The antibody covered a long loop on an SH3 domain-containing protein from Streblomastix strix. Charged side chains mingled there with prolines, isoleucines and tyrosines, and neighbouring strands added one tyrosine and two basic residues.

Target sequence: MQTLVELFEVISDYPGKIDDEQYIPVKQGDVDRLIKRDLVYYTVEKGGRKGKVPNGKLKKYEGNKSLSQSQTIS

Starting antibody Fv: VH: QVQLKESGPGILQPSQTLSLTCSFSGFDLSTGGMGFSWIRQPSGKGLEWLAHINGDDKKSYNPSLKSRLKISKDTSNNQVFLKITSVDTADTATYYCVQMLKFYWGQGTSVTVSS VL: DIVLTQSPGSLAVSLGQRATISCRASESVTDDNTKYLHWYQQKPGQPPKLLIYRGSKRASGIPDRFSGSGSRTDFTLTINPVEADDVATYYCQQTKNMQITFGAGTKLEIK

Here is the predicted structure of the unmutated complex.
Amino acid sequence: MQTLVELFEVISDYPGKIDDEQYIPVKQGDVDRLIKRDLVYYTVEKGGRKGKVPNGKLKKYEGNKSLSQSQTIS
Amino acid sequence: QVQLKESGPGILQPSQTLSLTCSFSGFDLSTGGMGFSWIRQPSGKGLEWLAHINGDDKKSYNPSLKSRLKISKDTSNNQVFLKITSVDTADTATYYCVQMLKFYWGQGTSVTVSS
Amino acid sequence: DIVLTQSPGSLAVSLGQRATISCRASESVTDDNTKYLHWYQQKPGQPPKLLIYRGSKRASGIPDRFSGSGSRTDFTLTINPVEADDVATYYCQQTKNMQITFGAGTKLEIK
Repeated sequence: MQTLVELFEVISDYPGKIDDEQYIPVKQGDVDRLIKRDLVYYTVEKGGRKGKVPNGKLKKYEGNKSLSQSQTIS
Repeated sequence: QVQLKESGPGILQPSQTLSLTCSFSGFDLSTGGMGFSWIRQPSGKGLEWLAHINGDDKKSYNPSLKSRLKISKDTSNNQVFLKITSVDTADTATYYCVQMLKFYWGQGTSVTVSS
Repeated sequence: DIVLTQSPGSLAVSLGQRATISCRASESVTDDNTKYLHWYQQKPGQPPKLLIYRGSKRASGIPDRFSGSGSRTDFTLTINPVEADDVATYYCQQTKNMQITFGAGTKLEIK
């Protein structure tokens, strides 16, 4: 069965948290892979690093729809 | 293992620029979440956070002092810097470098501003 | 910024008794079920020493007579039983977001 790959664009900077590495810094314009949705935070992947970003800093990225169709997880 | 050591001028005069260096080992600044803060404490008084810089070079400053502060880093030499411009006697304090992910504190460096 | 109000400013406690120190935040320091509130002990001439992080977790090497509790805006450091070595000033700190603030401190004395 295939797993959809969703991409999100960062629409404003998020610096992460000073003392918690579960939250990652992201810059406006980054395109990150969605890992998990929660109520207030999404977990995304940026450059191999996973971490939480406030969902208000993210917008669904529609510039590469073919990635969601081509990826299959066995 | 992990070491943090602050260095500074010891004594300087009003209106000068205070330059502080934090030298460290056992950390990798290339990690985006790894960051350092400068915190100061006047003798017999409380703790005051000044600035933070993370591995991605994101910076934050104490809003009441922001116009006088500049934090920076040198990744290749494992150093973090703080500059405070236009010092006066209120800037007399012990200055600490703090690694914020693991809460490691340096021993502090004493700075006295006197005429 | 988030203001932390510690109370009392000082207290005197008999050896073997309980000391309770309060830290109240002007807004919640709890985010995503994590309490970004920490406690330090400081003795004269020394840097602050971490006691409790994230509301209730003891730092390495800290005896279990030090405990932290609370959530959102109201936090408590408890020292029970108080020993002579506990004479110090205690500070709370918040690290929610990219702004760090400290309480004004609480001076603990033995009476």

Numbering runs sequentially along each chain. Antibody residues are marked heavy or light, and all others belong to the target. Every structure and effect described here was computed, with effects drawn from comparisons of predicted interfaces and nothing measured. Each step was judged against the working design, the best found up to that point.

## Step 1: Heavy 103

The first swap was F to M at heavy position 103, where the ring lay against D19. Predicted binding was essentially unchanged, and the swap was not kept. Methionine made the same contact, suggesting that aromaticity was unnecessary here.

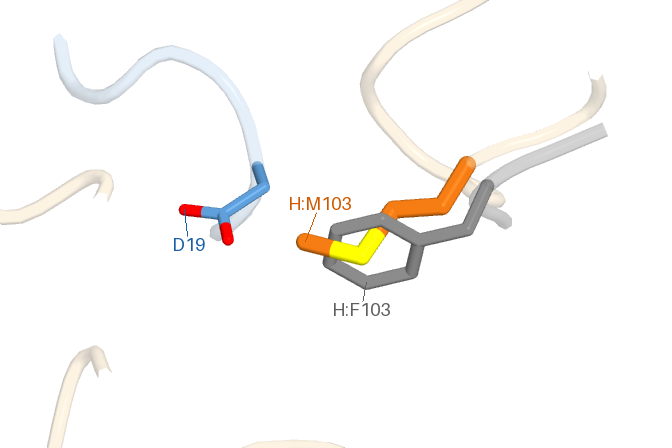
Heavy F to M at position 103 beside D19, with the old side chain gray, the new one orange and target residues blue. Each close-up shows one of several predicted models, with close polar atoms joined by dashes; the text follows the consensus of the predictions, so the two can differ.

## Step 2: Heavy 54

Heavy N54, which only grazed P15 and P25, became A. This was expected to reduce affinity. Alanine made no lasting contact, and heavy D56 left P25. The asparagine may have helped shape its loop, since its own slight contacts hardly explained the loss.

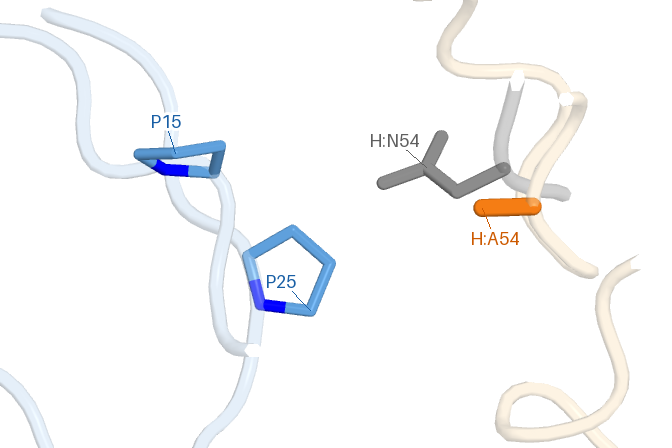
Heavy N to A at position 54, near P15 and P25.

## Step 3: Light 31 and 100

The light chain took D to S at position 31 and I to V at position 100. The aspartate had formed a salt bridge with K17 and a hydrogen bond with Y41, while the isoleucine lay against I18. Predicted binding was sharply reduced. Both smaller residues scarcely reached their partners, and light D32 stopped packing against Y23. Lost charge and lost bulk could each have contributed.

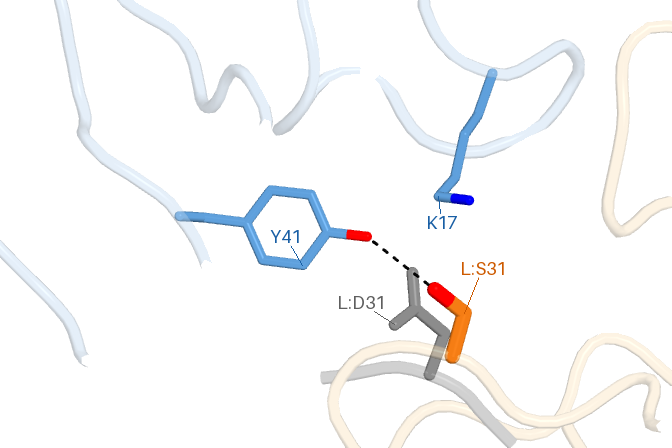
Light D to S at position 31, with K17 and Y41.

## Step 4: Light 36 and 54

Y to V at light position 36 accompanied R to L at light position 54. The tyrosine had touched K17 and hydrogen-bonded to D20; the arginine had paired with D20 and bonded to the D19 backbone. The swaps were predicted to destabilize the complex severely. No reliable binding arrangement emerged, possibly because neither aliphatic replacement could donate a side-chain hydrogen bond.

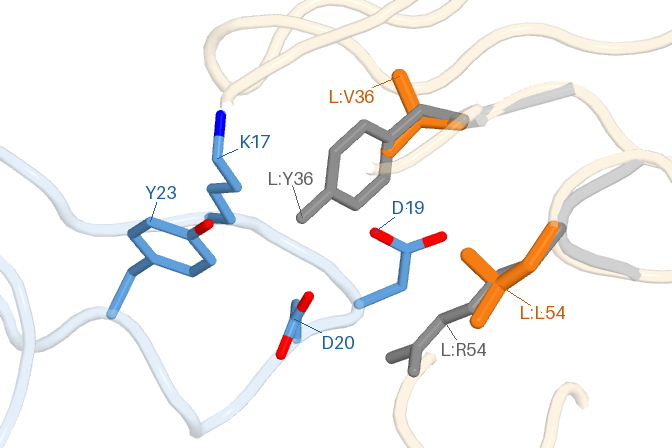
Light Y to V at position 36 and R to L at position 54, overlaid on the earlier pose with K17, D19, D20 and Y23.

## Step 5: Heavy 101 and light 32

Heavy L101, resting on D19, D20 and E21, became N. Light D32, which hydrogen-bonded to Y23, touched Y41 and formed a salt bridge with K52, became Y. Predicted binding was reduced. The asparagine bonded to E21, the tyrosine met only V40, and heavy K58 replaced heavy D56 against P25. Losing the aspartate's network was a plausible cause, though not an isolated one.

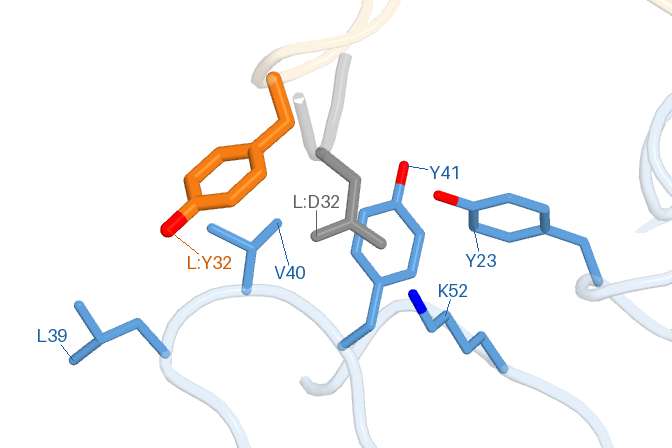
Light D to Y at position 32, with Y23, V40, Y41 and K52.

## Step 6: Heavy 52

At heavy position 52, H to D replaced a ring that leaned on I18. The swap was expected to reduce affinity. Aspartate still touched I18, but light I100 no longer did. A carboxylate probably made a poor neighbour for this hydrophobic side chain.

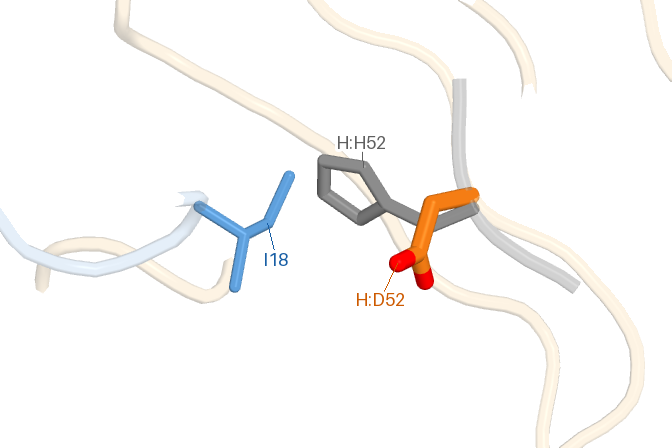
Heavy H to D at position 52, beside I18.

## Step 7: Light 34 and 54

Light T34, which brushed D20, became Q, while light R54, the partner of D19 and D20, became S. A large reduction in affinity was predicted. The antibody sat differently, with glutamine bonding to Y23 and K52 and serine making no steady contact. The new bonds apparently could not compensate for the rearrangement.

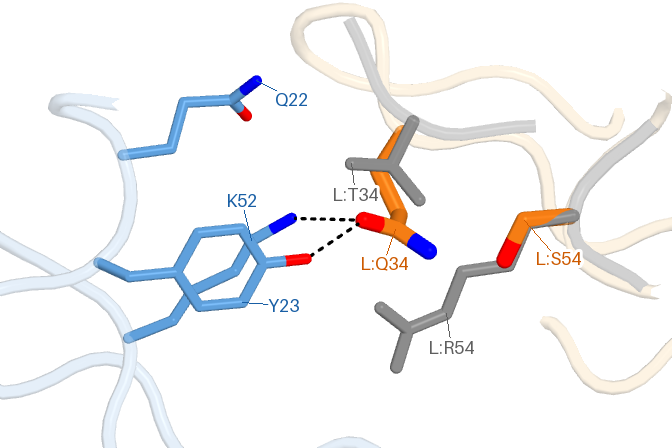
Light T to Q at position 34 and R to S at position 54, with the old binder overlaid on the new pose near Q22, Y23 and K52.

## Step 8: Light 31

D to V at light position 31 changed only the partner of K17 and Y41. It was predicted to destabilize the complex. Valine still touched Y41, and the light K96 backbone bonded to K17, but the salt bridge vanished and light D32 lost Y23 and Y41. The aspartate probably both paired with K17 and positioned its neighbour.

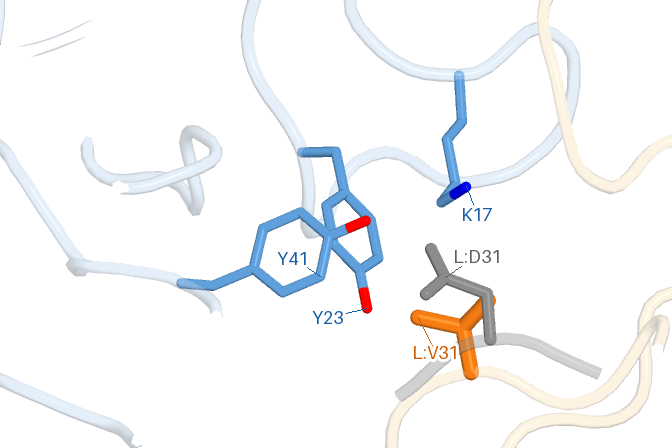
Light D to V at position 31, with K17, Y23 and Y41.

## Step 9: Light 54 and 98

This step combined R to F at light position 54, opposite D19 and D20, with M to L at light position 98, against P15 and I18. Predicted binding was about the same, and neither swap was retained. Phenylalanine found no stable partner, while leucine met R37, D38 and L39 in a different pose. That shift left the result uninformative about the original site.

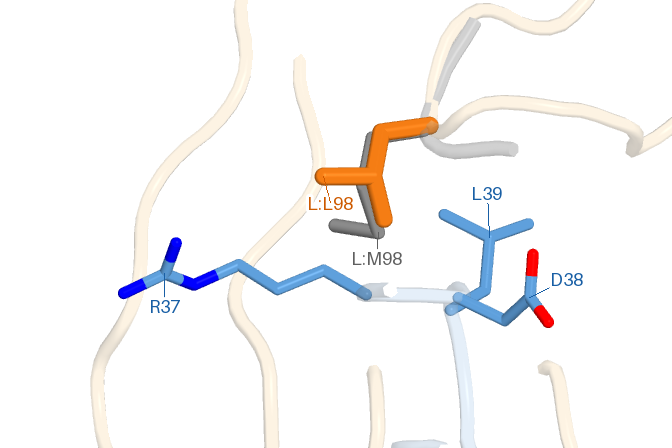
Light M to L at position 98, with the old binder overlaid on the new pose near R37, D38 and L39.

## Step 10: Light 32 and 36

Light D32, engaged with Y23, Y41 and K52, became T, and light Y36, against K17 and D20, became R. Together they were expected to reduce affinity greatly. The antibody could not be placed with confidence. Threonine lacked the charge to pair with K52, and arginine may have been repelled by K17.

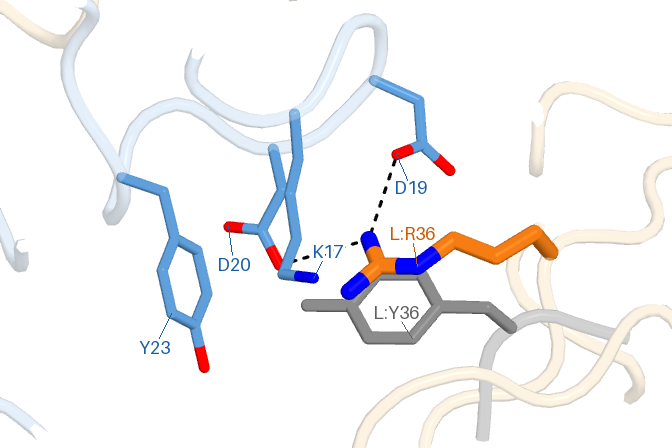
Light Y to R at position 36, with K17, D19, D20 and Y23.

## Step 11: Heavy 101

L to S at heavy position 101 shortened the side chain lying across D19, D20 and E21. Predicted binding barely moved, so leucine stayed. Serine only skimmed D19, but heavy M34 gained contact with D20 and E21, perhaps compensating.

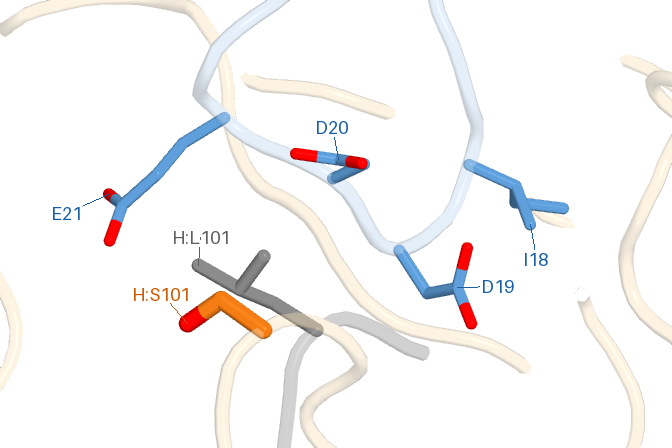
Heavy L to S at position 101, with D19, D20 and E21.

## Step 12: Heavy 101 and light 31

Heavy L101, over the same acidic stretch, became K, and light D31, beside K17 and Y41, became W. Strong destabilization of the complex was predicted. No dependable pose was found. Losing light D31 again fitted the earlier results, although the lysine's share remained unknown.

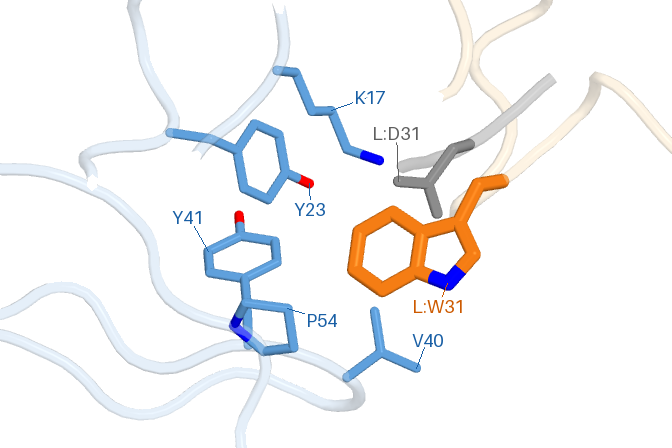
Light D to W at position 31, with K17, Y23 and Y41.

## Step 13: Heavy 32 and light 97

G to Y at heavy position 32 came with N to D at light position 97. The originals had lightly touched R49 and I18, respectively. Predicted binding was effectively unchanged, and the working design stood. Tyrosine reached I24, P25 and R49, while aspartate remained marginal to I18. Why the added packing brought no net gain was unclear.

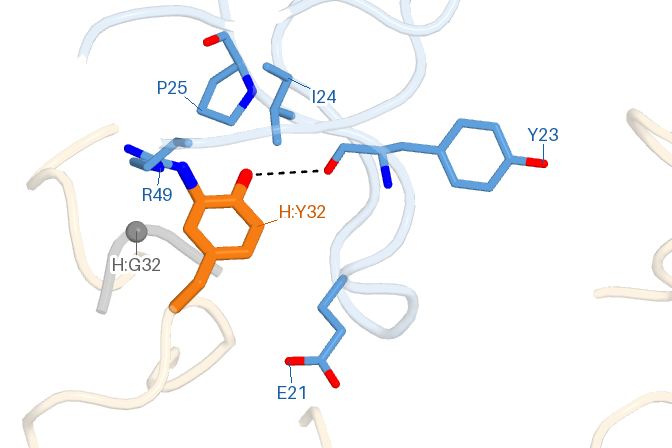
Heavy G to Y at position 32, with the old binder overlaid on the new pose near I24, P25 and R49.

## Step 14: Light 98

M to Y at light position 98 replaced a flexible side chain lying on P15 and I18. The swap was expected to enhance affinity and entered the working design. Tyrosine covered P15 through I18 and hydrogen-bonded to the backbone of P15 and G16, while light T95 gained contact with I18. A broad ring with a polar tip seemed well suited to this exposed stretch.

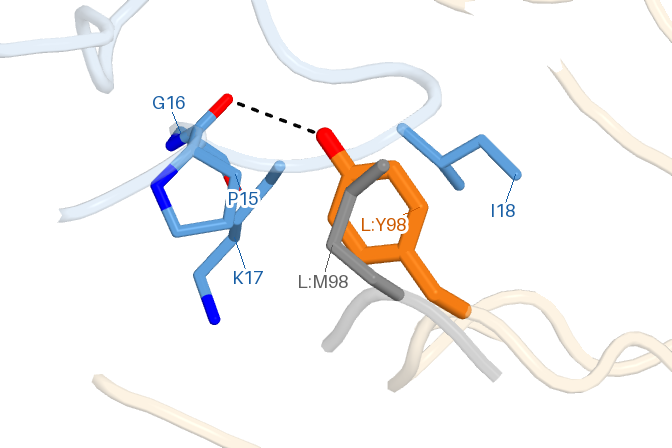
Light M to Y at position 98, with P15, G16, K17 and I18.

## Step 15: Heavy 56 and 58

The heavy chain took D to A at position 56 and K to F at position 58. In the working design, the aspartate touched P25 and K27, and the lysine touched P15. Predicted binding improved, and both swaps were carried forward. Alanine retained P25, while phenylalanine spread across D13, Y14, P15, P25 and K27. Heavy L101 lost D19 and D20, and light T95 lost I18. Aromatic packing against the prolines was an attractive explanation, but neither swap was tested alone.

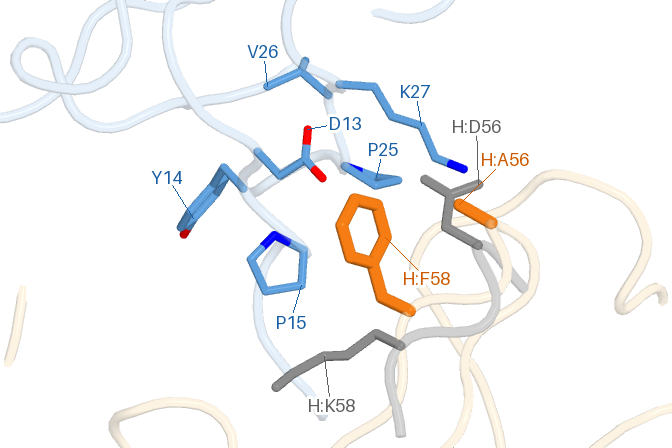
Heavy D to A at position 56 and K to F at position 58, with Y14, P15, P25 and K27.

## Step 16: Light 32

D to E at light position 32 lengthened the partner of Y23, Y41 and K52. No appreciable change in affinity was expected, and aspartate remained. Glutamate preserved the hydrogen bond and salt bridge, suggesting that the carboxylate mattered more than its reach.

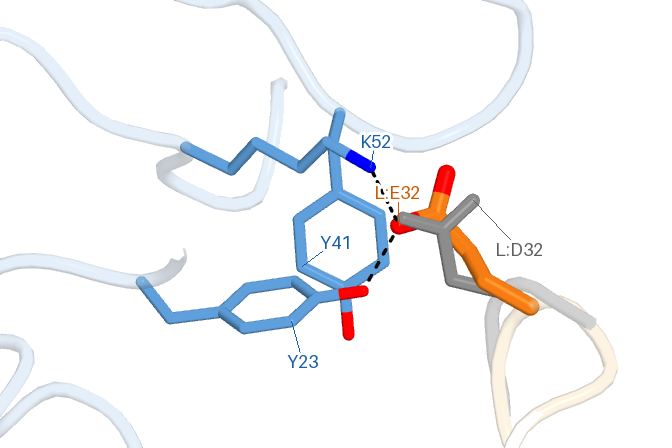
Light D to E at position 32, with Y23, Y41 and K52.

## Step 17: Light 54

R to G at light position 54 removed the side chain bonded to D19 and D20. Predicted binding held level, and the swap was set aside. Glycine made no persistent contact, so the arginine appeared dispensable here, perhaps because its exposed salt bridge competed with water. This cast suspicion on the accompanying swaps in steps 4 and 7.

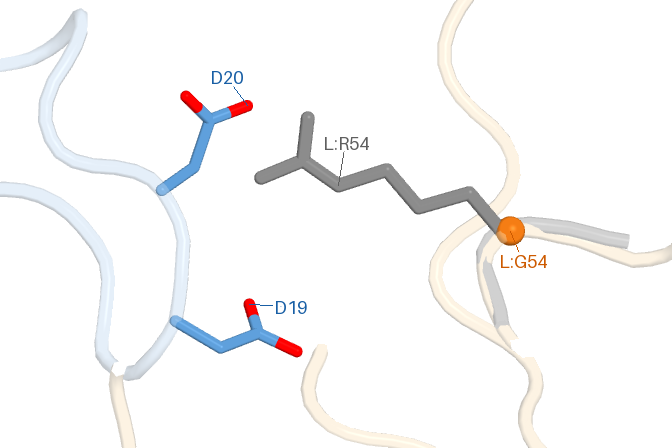
Light R to G at position 54, with D19 and D20.

## Step 18: Heavy 33 and light 96

Heavy G33, which skimmed K17, P25 and R49, became P, while light K96, without a steady contact, became D. The pair was predicted to stabilize the complex and was adopted. Proline nestled against E21, P25 and R49, and aspartate formed a salt bridge with K17. Loop stiffening and charge complementarity may both have helped.

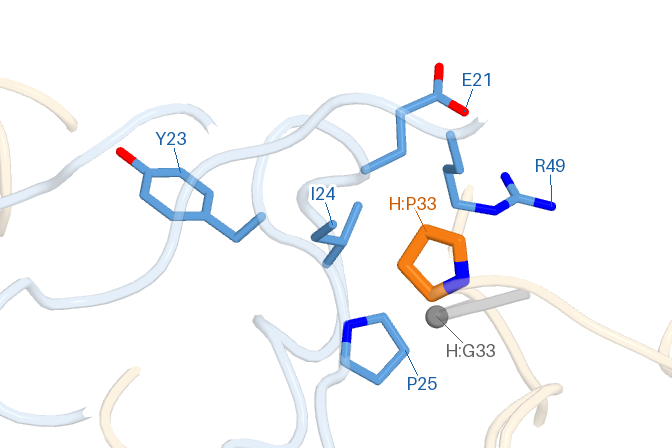
Heavy G to P at position 33, with E21, P25 and R49.

## The design and its target

The best design carried heavy P33, A56 and F58 with light D96 and Y98. Its interface was modelled with confidence, and predicted binding was greatly improved over the start.

Final antibody Fv: VH: QVQLKESGPGILQPSQTLSLTCSFSGFDLSTGPMGFSWIRQPSGKGLEWLAHINGADFKSYNPSLKSRLKISKDTSNNQVFLKITSVDTADTATYYCVQMLKFYWGQGTSVTVSS VL: DIVLTQSPGSLAVSLGQRATISCRASESVTDDNTKYLHWYQQKPGQPPKLLIYRGSKRASGIPDRFSGSGSRTDFTLTINPVEADDVATYYCQQTDNYQITFGAGTKLEIK

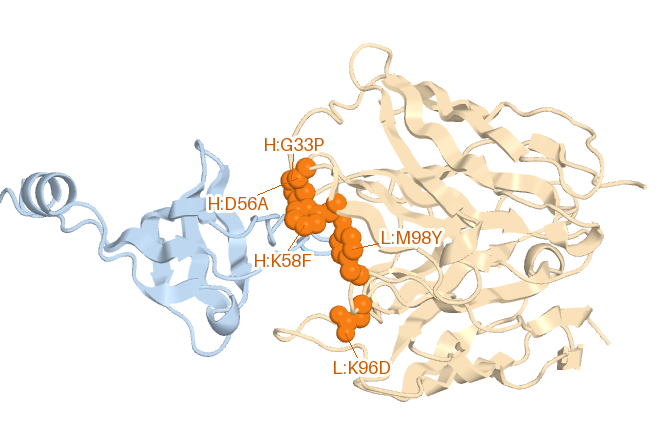
The final complex, with the target pale blue, the antibody pale orange and side chains differing from the start as orange spheres.

The predictions favored acidic partners for the target's lysines: light D31 and probably light D96 for K17, and D or E at light 32 for K52 and Y23. They also favored aromatic cover around P15, clearly from light Y98 and probably from heavy F58, with heavy A56 and P33 beside P25. Heavy H52, heavy M100 and light I100 surrounded I18, while light Y36, H38 and T95 supplied hydrogen bonds to D19 and D20.

Heavy 101, heavy 103 and light 54 each tolerated a lone swap. The predictions argued against removing the light 31 carboxylate, placing an acid at heavy 52 or trimming heavy N54, which bonded to the P15 backbone in the final model. Replacing light Y36 or neutralizing light 32 also looked risky, though these were tested only alongside other swaps.